User: The target is large ribosomal subunit protein mL53 from Leptosphaeriaceae: MITRFLTDVRVTFNPFSPRSKPARLFLSLIPPNARLDGMLIDSKMLPRSSKEPASLTVKFKDGKEMHMDLDKMRITDVMAEVDRHSRQLARKEELSGN
The starting binder is a nanobody, numbered sequentially along its chain: QVQLVETGGGLVQAGGSLRLSCVASGGSPIIAVIGWFRQAPGKERDFVAGIMIGAGILYYQDSVKGRFTISRDNAKNTVYLQMNSLKPEDTAVYYCKAVAYDYDDDDDEYDVWGRGTLVTVSS

Structure prediction before any mutation:
């Protein structure tokens, strides 16, 4: 997963839920040095009684914000959505260096 | 299957401190999430603090934030709950809980509870 264009990551879920795996895997894919490089990571725990779906919001360096319903997505779906926009930003970066 | 054993409970005066320990043993499971829950007399079991293994993200119930600290010793396969500025309302049986899976089937996660350790805070 391409993470160098992410500025903000917000995850809202219950880590002890049977459905917590996509959110936990996403957070595990973030490089250990991302926070040192300025990425803001905020993880909020949903109460056990909450009916809210697990959610992920990411913000990119160009100001684009994505919101994803993690109850409906596998980790590979999440990675594909993030990487699609990151590849566009990588392409723009290459063209501006020409 | 993994087994969880809590220690460190006891009687303490209000304003005092205790450190609880949760030792994970048995098999060779991978722990994804581990934390502490508590059950006061006549109440339901309630979340206290937790740690997501790998990413190292910590979670606290609002009523304990700033007073309790969860930590982990990877070498000892042990999770600690440092409880400071204890209040009588913190009196409960404290349980360790983990979400775990075996290395050969990471899609079959299961819950494990410890037996609990009693904490009594007197005024």
């Amino acid at each position: 997963m391409i993470t160098r264009f992410l500025t903000d990551v917000r995850v809202t879920f219950n880590p002890f839920s049977p459905r917590s795996k996509p959110a936990r895997l996403f957070l595990s894919l973030i490089p250990p040095n991302a926070r040192l490089d300025g990425m803001l990571i905020d993880s909020k725990m949903l109460p056990r009684s909450s009916k809210e779906p697990a959610s992920l919001t990411v913000k990119f360096k160009d100001g684009k914000e994505m919101h994803m319903d993690l109850d409906k997505m596998r980790i590979t779906d999440v990675m594909a959505e993030v990487d699609r926009h990151s590849r566009q930003l990588a392409r723009k970066e290459e063209l501006s260096g020409n | 299957q993994v087994q969880l054993v809590e220690t460190g409970g006891g009687l303490v005066q209000a304003g005092g401190s205790l450190r609880l320990s949760c030792v994970a043993s048995g098999g060779s499971p991978i722990i994804a999430v581990i934390g502490w829950f508590r059950q006061a007399p006549g109440k339901e079991r309630d979340f206290v603090a937790g740690i997501m293994i790998g990413a190292g993200i910590l979670y606290y119930q609002d009523s304990v934030k700033g007073r309790f600290t969860i930590s982990r010793d990877n070498a000892k396969n042990t999770v600690y709950l440092q409880m400071n500025s204890l209040k009588p309302e913190d009196t409960a049986v404290y349980y360790c809980k983990a979400v775990a899976y075996d290395y050969d089937d990471d899609d079959d996660e299961y819950d494990v509870w410890g037996r609990g350790t009693l904490v009594t805070v007197s005024s």
Where do they meet?

Expert: Target F16, in a loop, lies against binder V33, F37, F47, K97 and V99. The binder's CDR2 covers target P15, R24, L27, S43 and M45. Binder E44, D107 and E109 form salt bridges with target R48, K21 and R24, respectively. All structures and outcomes here are computed predictions, with no experimental confirmation.

User: Take I57P and E109L. Binder I57 rests on target L27 and S43, and E109 pairs with R24. Is predicted binding tighter or looser?

Expert: Far looser, with no reliable pose. Proline may distort CDR2, and leucine cannot form the salt bridge, but their effects are inseparable here. The start remains the working design.

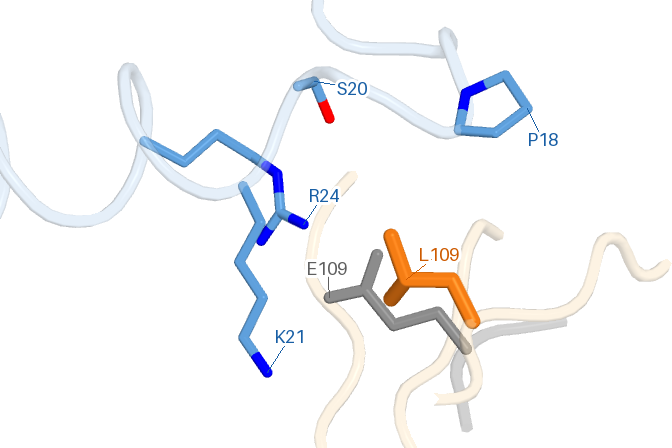
E109L, overlaid on the earlier pose near target K21 and R24, with the old side chain gray, the new one orange and target residues blue. Dashes in these pictures mark polar contacts in a single prediction; the description keeps to bonds found in a majority of the models.

User: Next come G50K, Y59M, K97Y and D106F. G50 grazes target F16, K97 packs against it, Y59 contacts P15, S43 and M45, and D106 makes a backbone hydrogen bond with K21. A stronger or weaker candidate?

Expert: Much weaker, it seems, and no convincing complex is predicted. Crowding around target F16 is one possible cause.

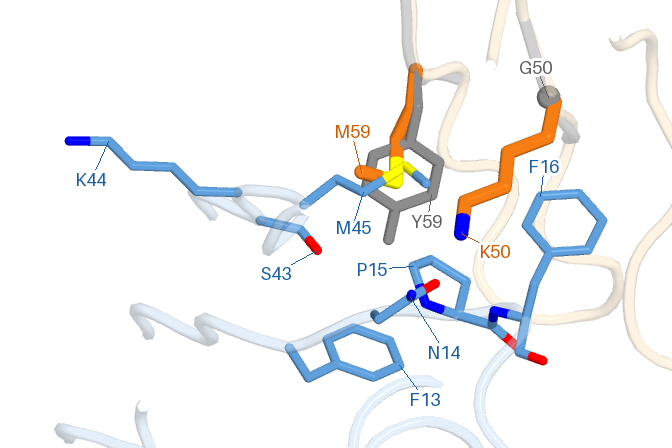
Y59M and G50K, overlaid on the earlier pose near target P15, F16, S43 and M45.

User: Any benefit from G35I and A55V? G35 lightly touches target F16, and A55 brushes L27.

Expert: None; they are a large predicted liability, leaving the pose uncertain. Branched side chains may not fit at one or both positions.

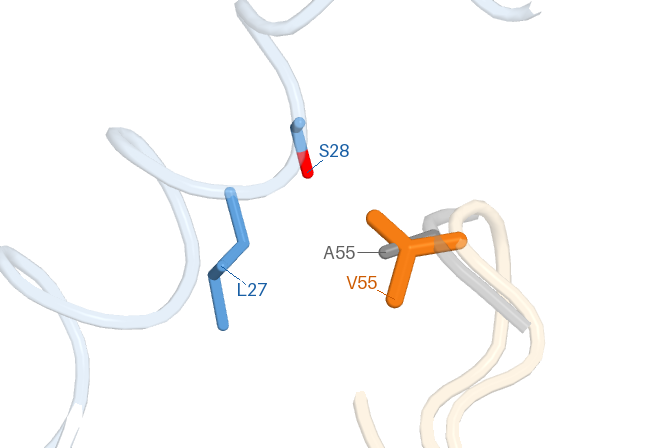
A55V, overlaid on the earlier pose beside target L27 and S28.

User: Does Y59H tighten or loosen predicted binding? The tyrosine lies on target P15, S43 and M45 and hydrogen-bonds to S43.

Expert: It loosens it. Histidine keeps the hydrogen bond and the packing on S43 and M45, but loses P15, which binder M52 picks up. The larger tyrosine ring probably covers this patch better.

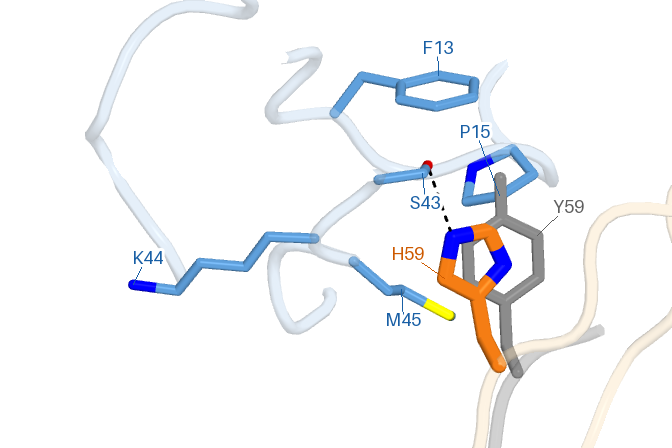
Y59H beside target P15, S43 and M45.

User: Would V33L with G50V make a stronger or weaker candidate? V33 sits against target P15 and F16, while G50 skims F16.

Expert: Far weaker, by prediction. Both new residues pack on F16, but position 33 loses P15. Elsewhere, binder M52, Y59 and K97 lose packing, while A55 and Y101 gain contacts. The added bulk seems to shift the fit.

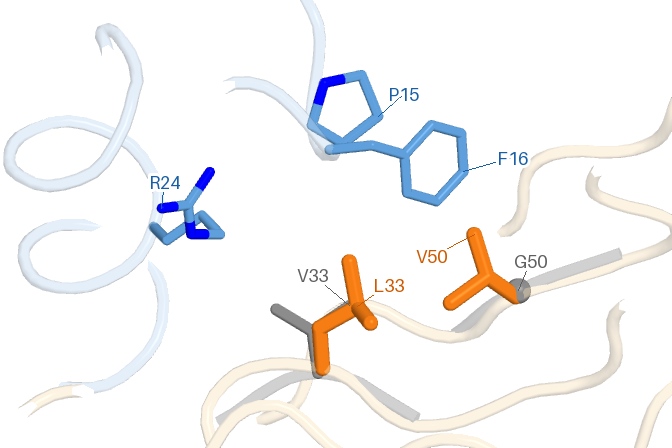
V33L and G50V near target P15, F16 and R24, with the old binder overlaid on the new pose.

User: Any gain from A32M, G35E, K97Y and D106S? A32 grazes target R24, G35 and K97 border F16, and D106 bonds to K21 through backbone.

Expert: No, a heavy predicted loss, without a dependable pose. Burying glutamate beside target F16 could be costly, though any of these edits may contribute.

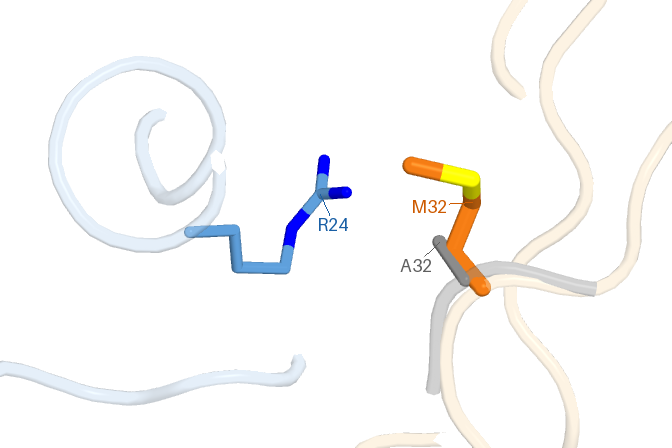
A32M, overlaid on the earlier pose beside target R24.

User: Y59R replaces the ring lying on target P15, S43 and M45. Tighter or looser?

Expert: Predicted binding is much looser, and no trustworthy pose emerges. A flexible, charged side chain is probably a poor substitute for a ring on this largely nonpolar patch.

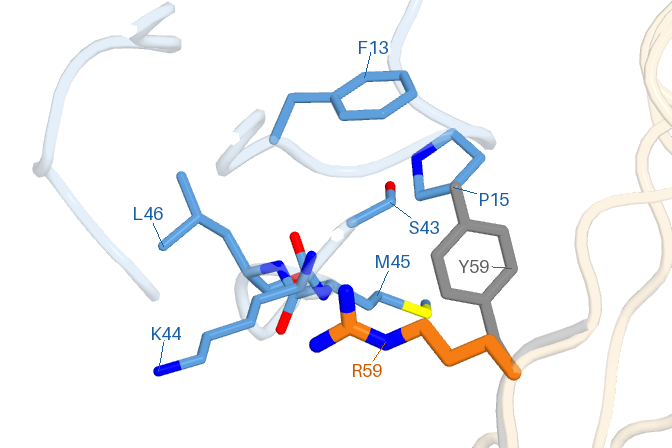
Y59R, overlaid on the earlier pose near target P15, S43 and M45.

User: Consider I34R, A55L, D107G and E109R. I34 and A55 lightly touch target F16 and L27, respectively; D107 and E109 pair with K21 and R24. Stronger or weaker?

Expert: Far weaker, it seems, with the predicted pose unresolved. Both salt bridges become impossible, and arginine at 109 could repel target R24, but no single edit can be blamed.

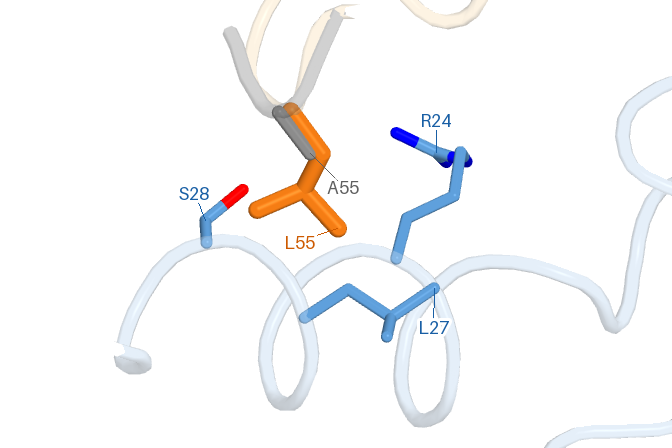
A55L, overlaid on the earlier pose near target R24, L27 and S28.

User: Any benefit from G54N? This CDR2 glycine has no steady contact with the target.

Expert: Yes, a predicted benefit. Asparagine packs on target S28 and hydrogen-bonds to the backbone of L27, S28 and I30. Its amide likely satisfies exposed backbone groups where the helix ends. Binder A55 also gains a backbone hydrogen bond with R35, and V99 reaches R24. This becomes the working design.

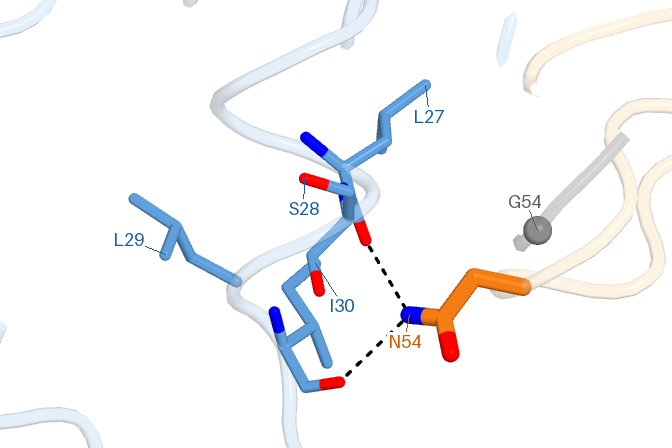
G54N beside target L27, S28 and I30.

User: Now add A55L, V99I, D104V and D107E. A55 touches target L27 and R35, V99 lies on F16 and R24, D104 has no steady partner, and D107 pairs with K21. Tighter or looser?

Expert: Tighter, in the prediction, and all four edits carry forward. L55 keeps its contacts and reaches target I30 and I41, a nonpolar patch suited to leucine. I99 keeps the same partners, V104 has none, and E107 loses the salt bridge. The leucine packing is a plausible cause, but it is not isolated, and A55L also appeared in the previous, weaker four-edit design.

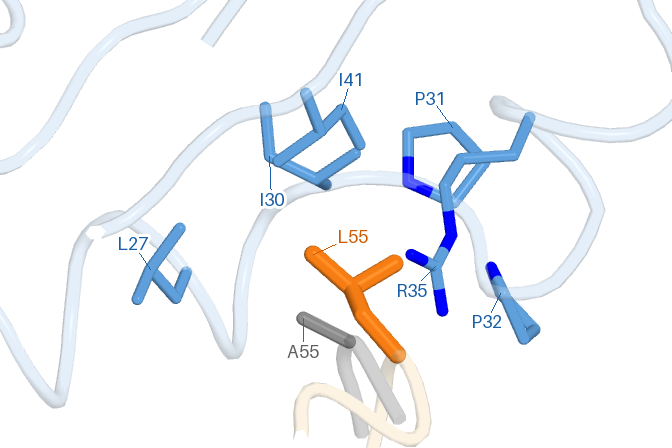
A55L among target L27, I30, R35 and I41.

User: Does K97F give a stronger or weaker candidate? In the working design, K97 only brushes target F16.

Expert: A much weaker one, by prediction. The new ring packs on F16, but binder I57 loses L27 and D106 loses its bond to K21, despite some gains elsewhere. An aromatic ring here may push the binder out of register, consistent with both K97Y designs.

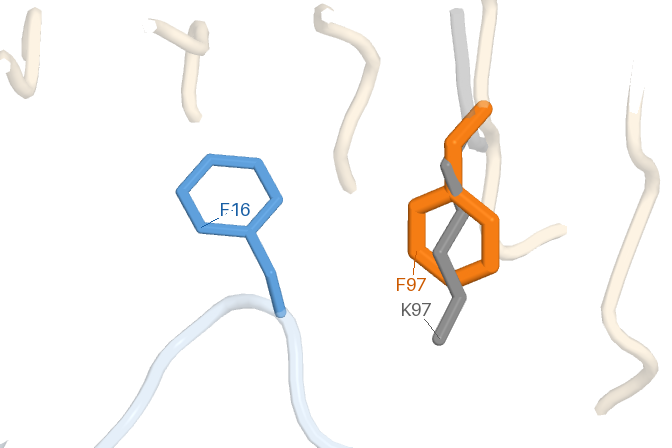
K97F beside target F16.

User: Any benefit from G50K, I57F, Y59H and E109V? G50 grazes target F16, I57 contacts L27 and S43, Y59 covers P15, S43 and M45, and E109 engages K21 and R24.

Expert: None; the predicted loss is large and no credible pose forms. Y59H was already unfavorable alone, and the others may add crowding and remove a charge pair.

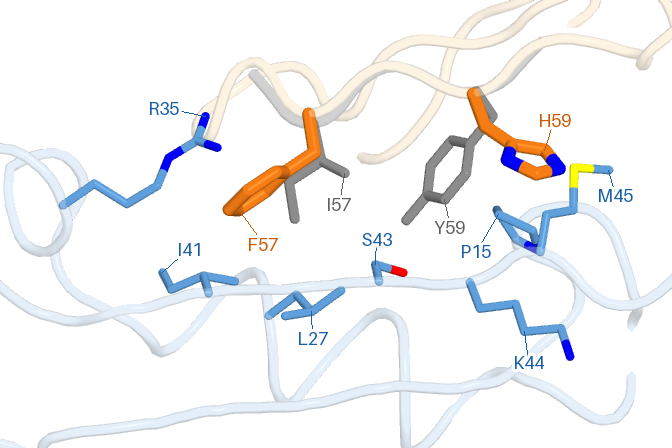
Y59H and I57F, overlaid on the earlier pose near target P15, L27, S43 and M45.

User: What about G35N, where the glycine just touches target F16? Tighter or looser?

Expert: Far looser, as modelled. Asparagine makes no steady target contact, binder V33 and F37 both lose F16, and V33 also loses P15. Glycine probably leaves room for the target's ring, which fits the results with isoleucine and glutamate here.

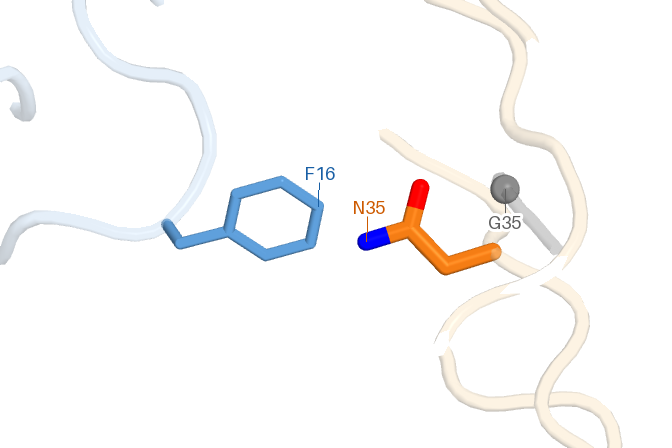
G35N beside target F16.

User: Take N54S, G56L, I57V and I99V. N54 bonds to the backbone of target L27 and I30, G56 skims R35, I57 rests on L27 and S43, and I99 on F16 and R24. Stronger or weaker?

Expert: Much weaker, the prediction suggests. S54 loses the I30 bond, V57 loses L27, V99 loses R24, and L56 finds no steady partner. The three shortened side chains probably give up useful reach.

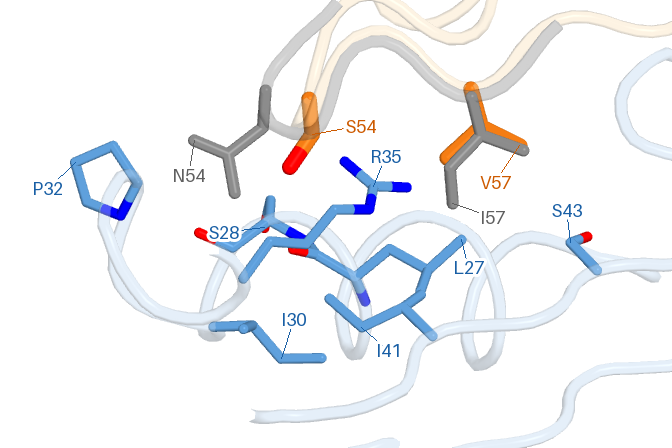
N54S and I57V near target L27, S28, I30 and S43.

User: Any gain from I57T and E109G? I57 packs against target L27 and S43; E109 lies along K21 and pairs with R24.

Expert: No, they are a predicted liability. T57 only grazes R35 and S43, and G109 has no steady contact. Binder Y101 gains K21 packing and a hydrogen bond to R24, apparently too little to compensate.

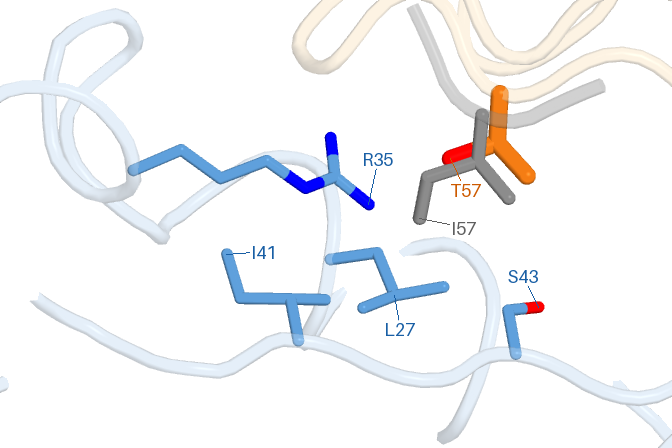
I57T near target L27, R35 and S43.

User: Do M52E and D106Y tighten or loosen binding? M52 packs on target R24 and L27, and D106 has its backbone bond with K21.

Expert: They are predicted to tighten it, and both enter the working design. Y106 trades the K21 bond for packing on target L25, a nonpolar surface suited to a ring. E52 keeps L27 but shows no salt bridge with R24, so the contacts do not explain any benefit from its charge. Neither edit can take sole credit.

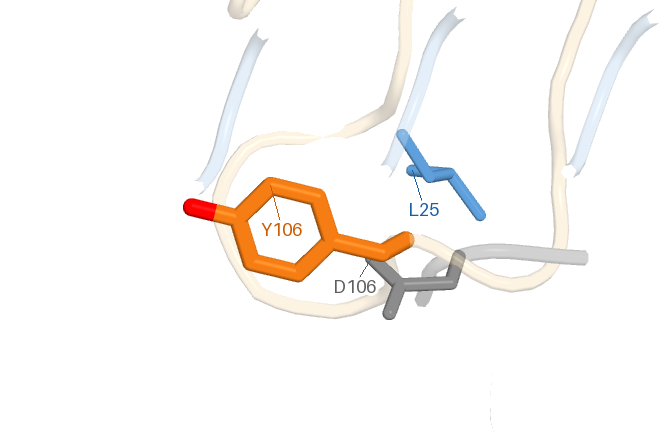
D106Y beside target L25.

User: Would Y59R with D108T be stronger or weaker? Y59 still covers target P15, S43 and M45, while D108 brushes K21.

Expert: Far weaker, in the prediction. R59 packs on K44 and M45 but loses P15 and S43, hydrogen bond included, while T108 still only brushes K21. Arginine is the likely cause, given its earlier result alone.

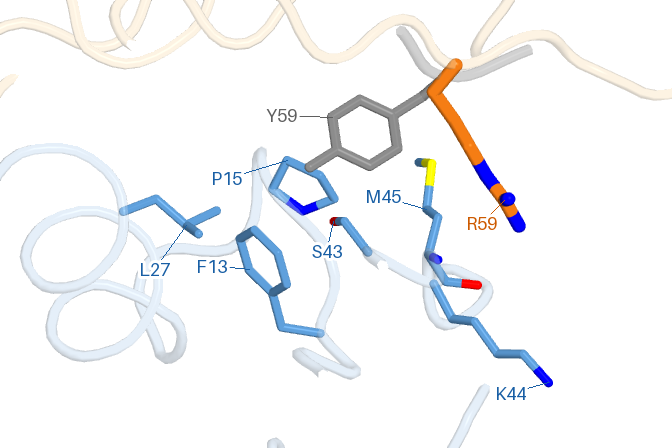
Y59R near target P15, S43, K44 and M45.

User: Which design is best overall?

Expert: The working design, carrying M52E, G54N, A55L, V99I, D104V, D106Y and D107E. It has a confidently modelled interface and is predicted to bind far better than the start: QVQLVETGGGLVQAGGSLRLSCVASGGSPIIAVIGWFRQAPGKERDFVAGIEINLGILYYQDSVKGRFTISRDNAKNTVYLQMNSLKPEDTAVYYCKAIAYDYVDYEDEYDVWGRGTLVTVSS

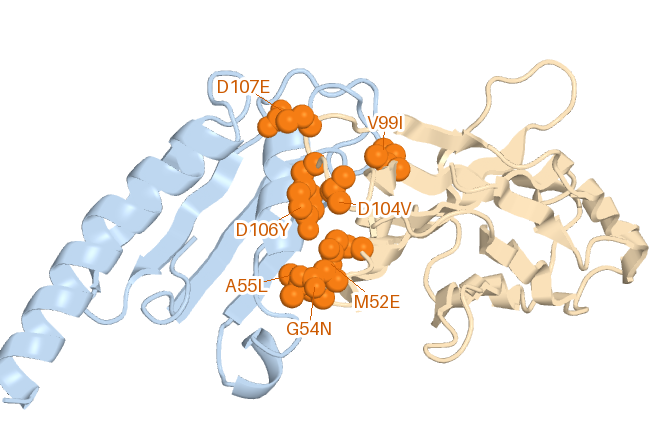
The final complex, with the target pale blue, the binder pale orange and side chains that differ from the start as orange spheres.

User: What does this target want from a binder?

Expert: The predictions favor a snug nonpolar cradle for target F16, built from binder V33, F37, F47 and I99. Glycines at 35 and 50 appear to leave room, and K97 hydrogen-bonds to the F16 backbone.

In CDR2, they favor tyrosine at 59 over target P15, S43 and M45, and asparagine at 54 against the backbone at the helix end. Single edits support both. Grouped edits suggest leucine at 55 and isoleucine at 57 around target L27, tyrosine at 106 on L25, and glutamate at 109 facing R24. Binder E44 pairs with target R48 but was never varied.

They disfavor replacing Y59, adding side chains at 35 or 50, placing an aromatic ring at 97, and shortening 57. Extra packing on target F16 is no advantage when it disturbs the surrounding fit.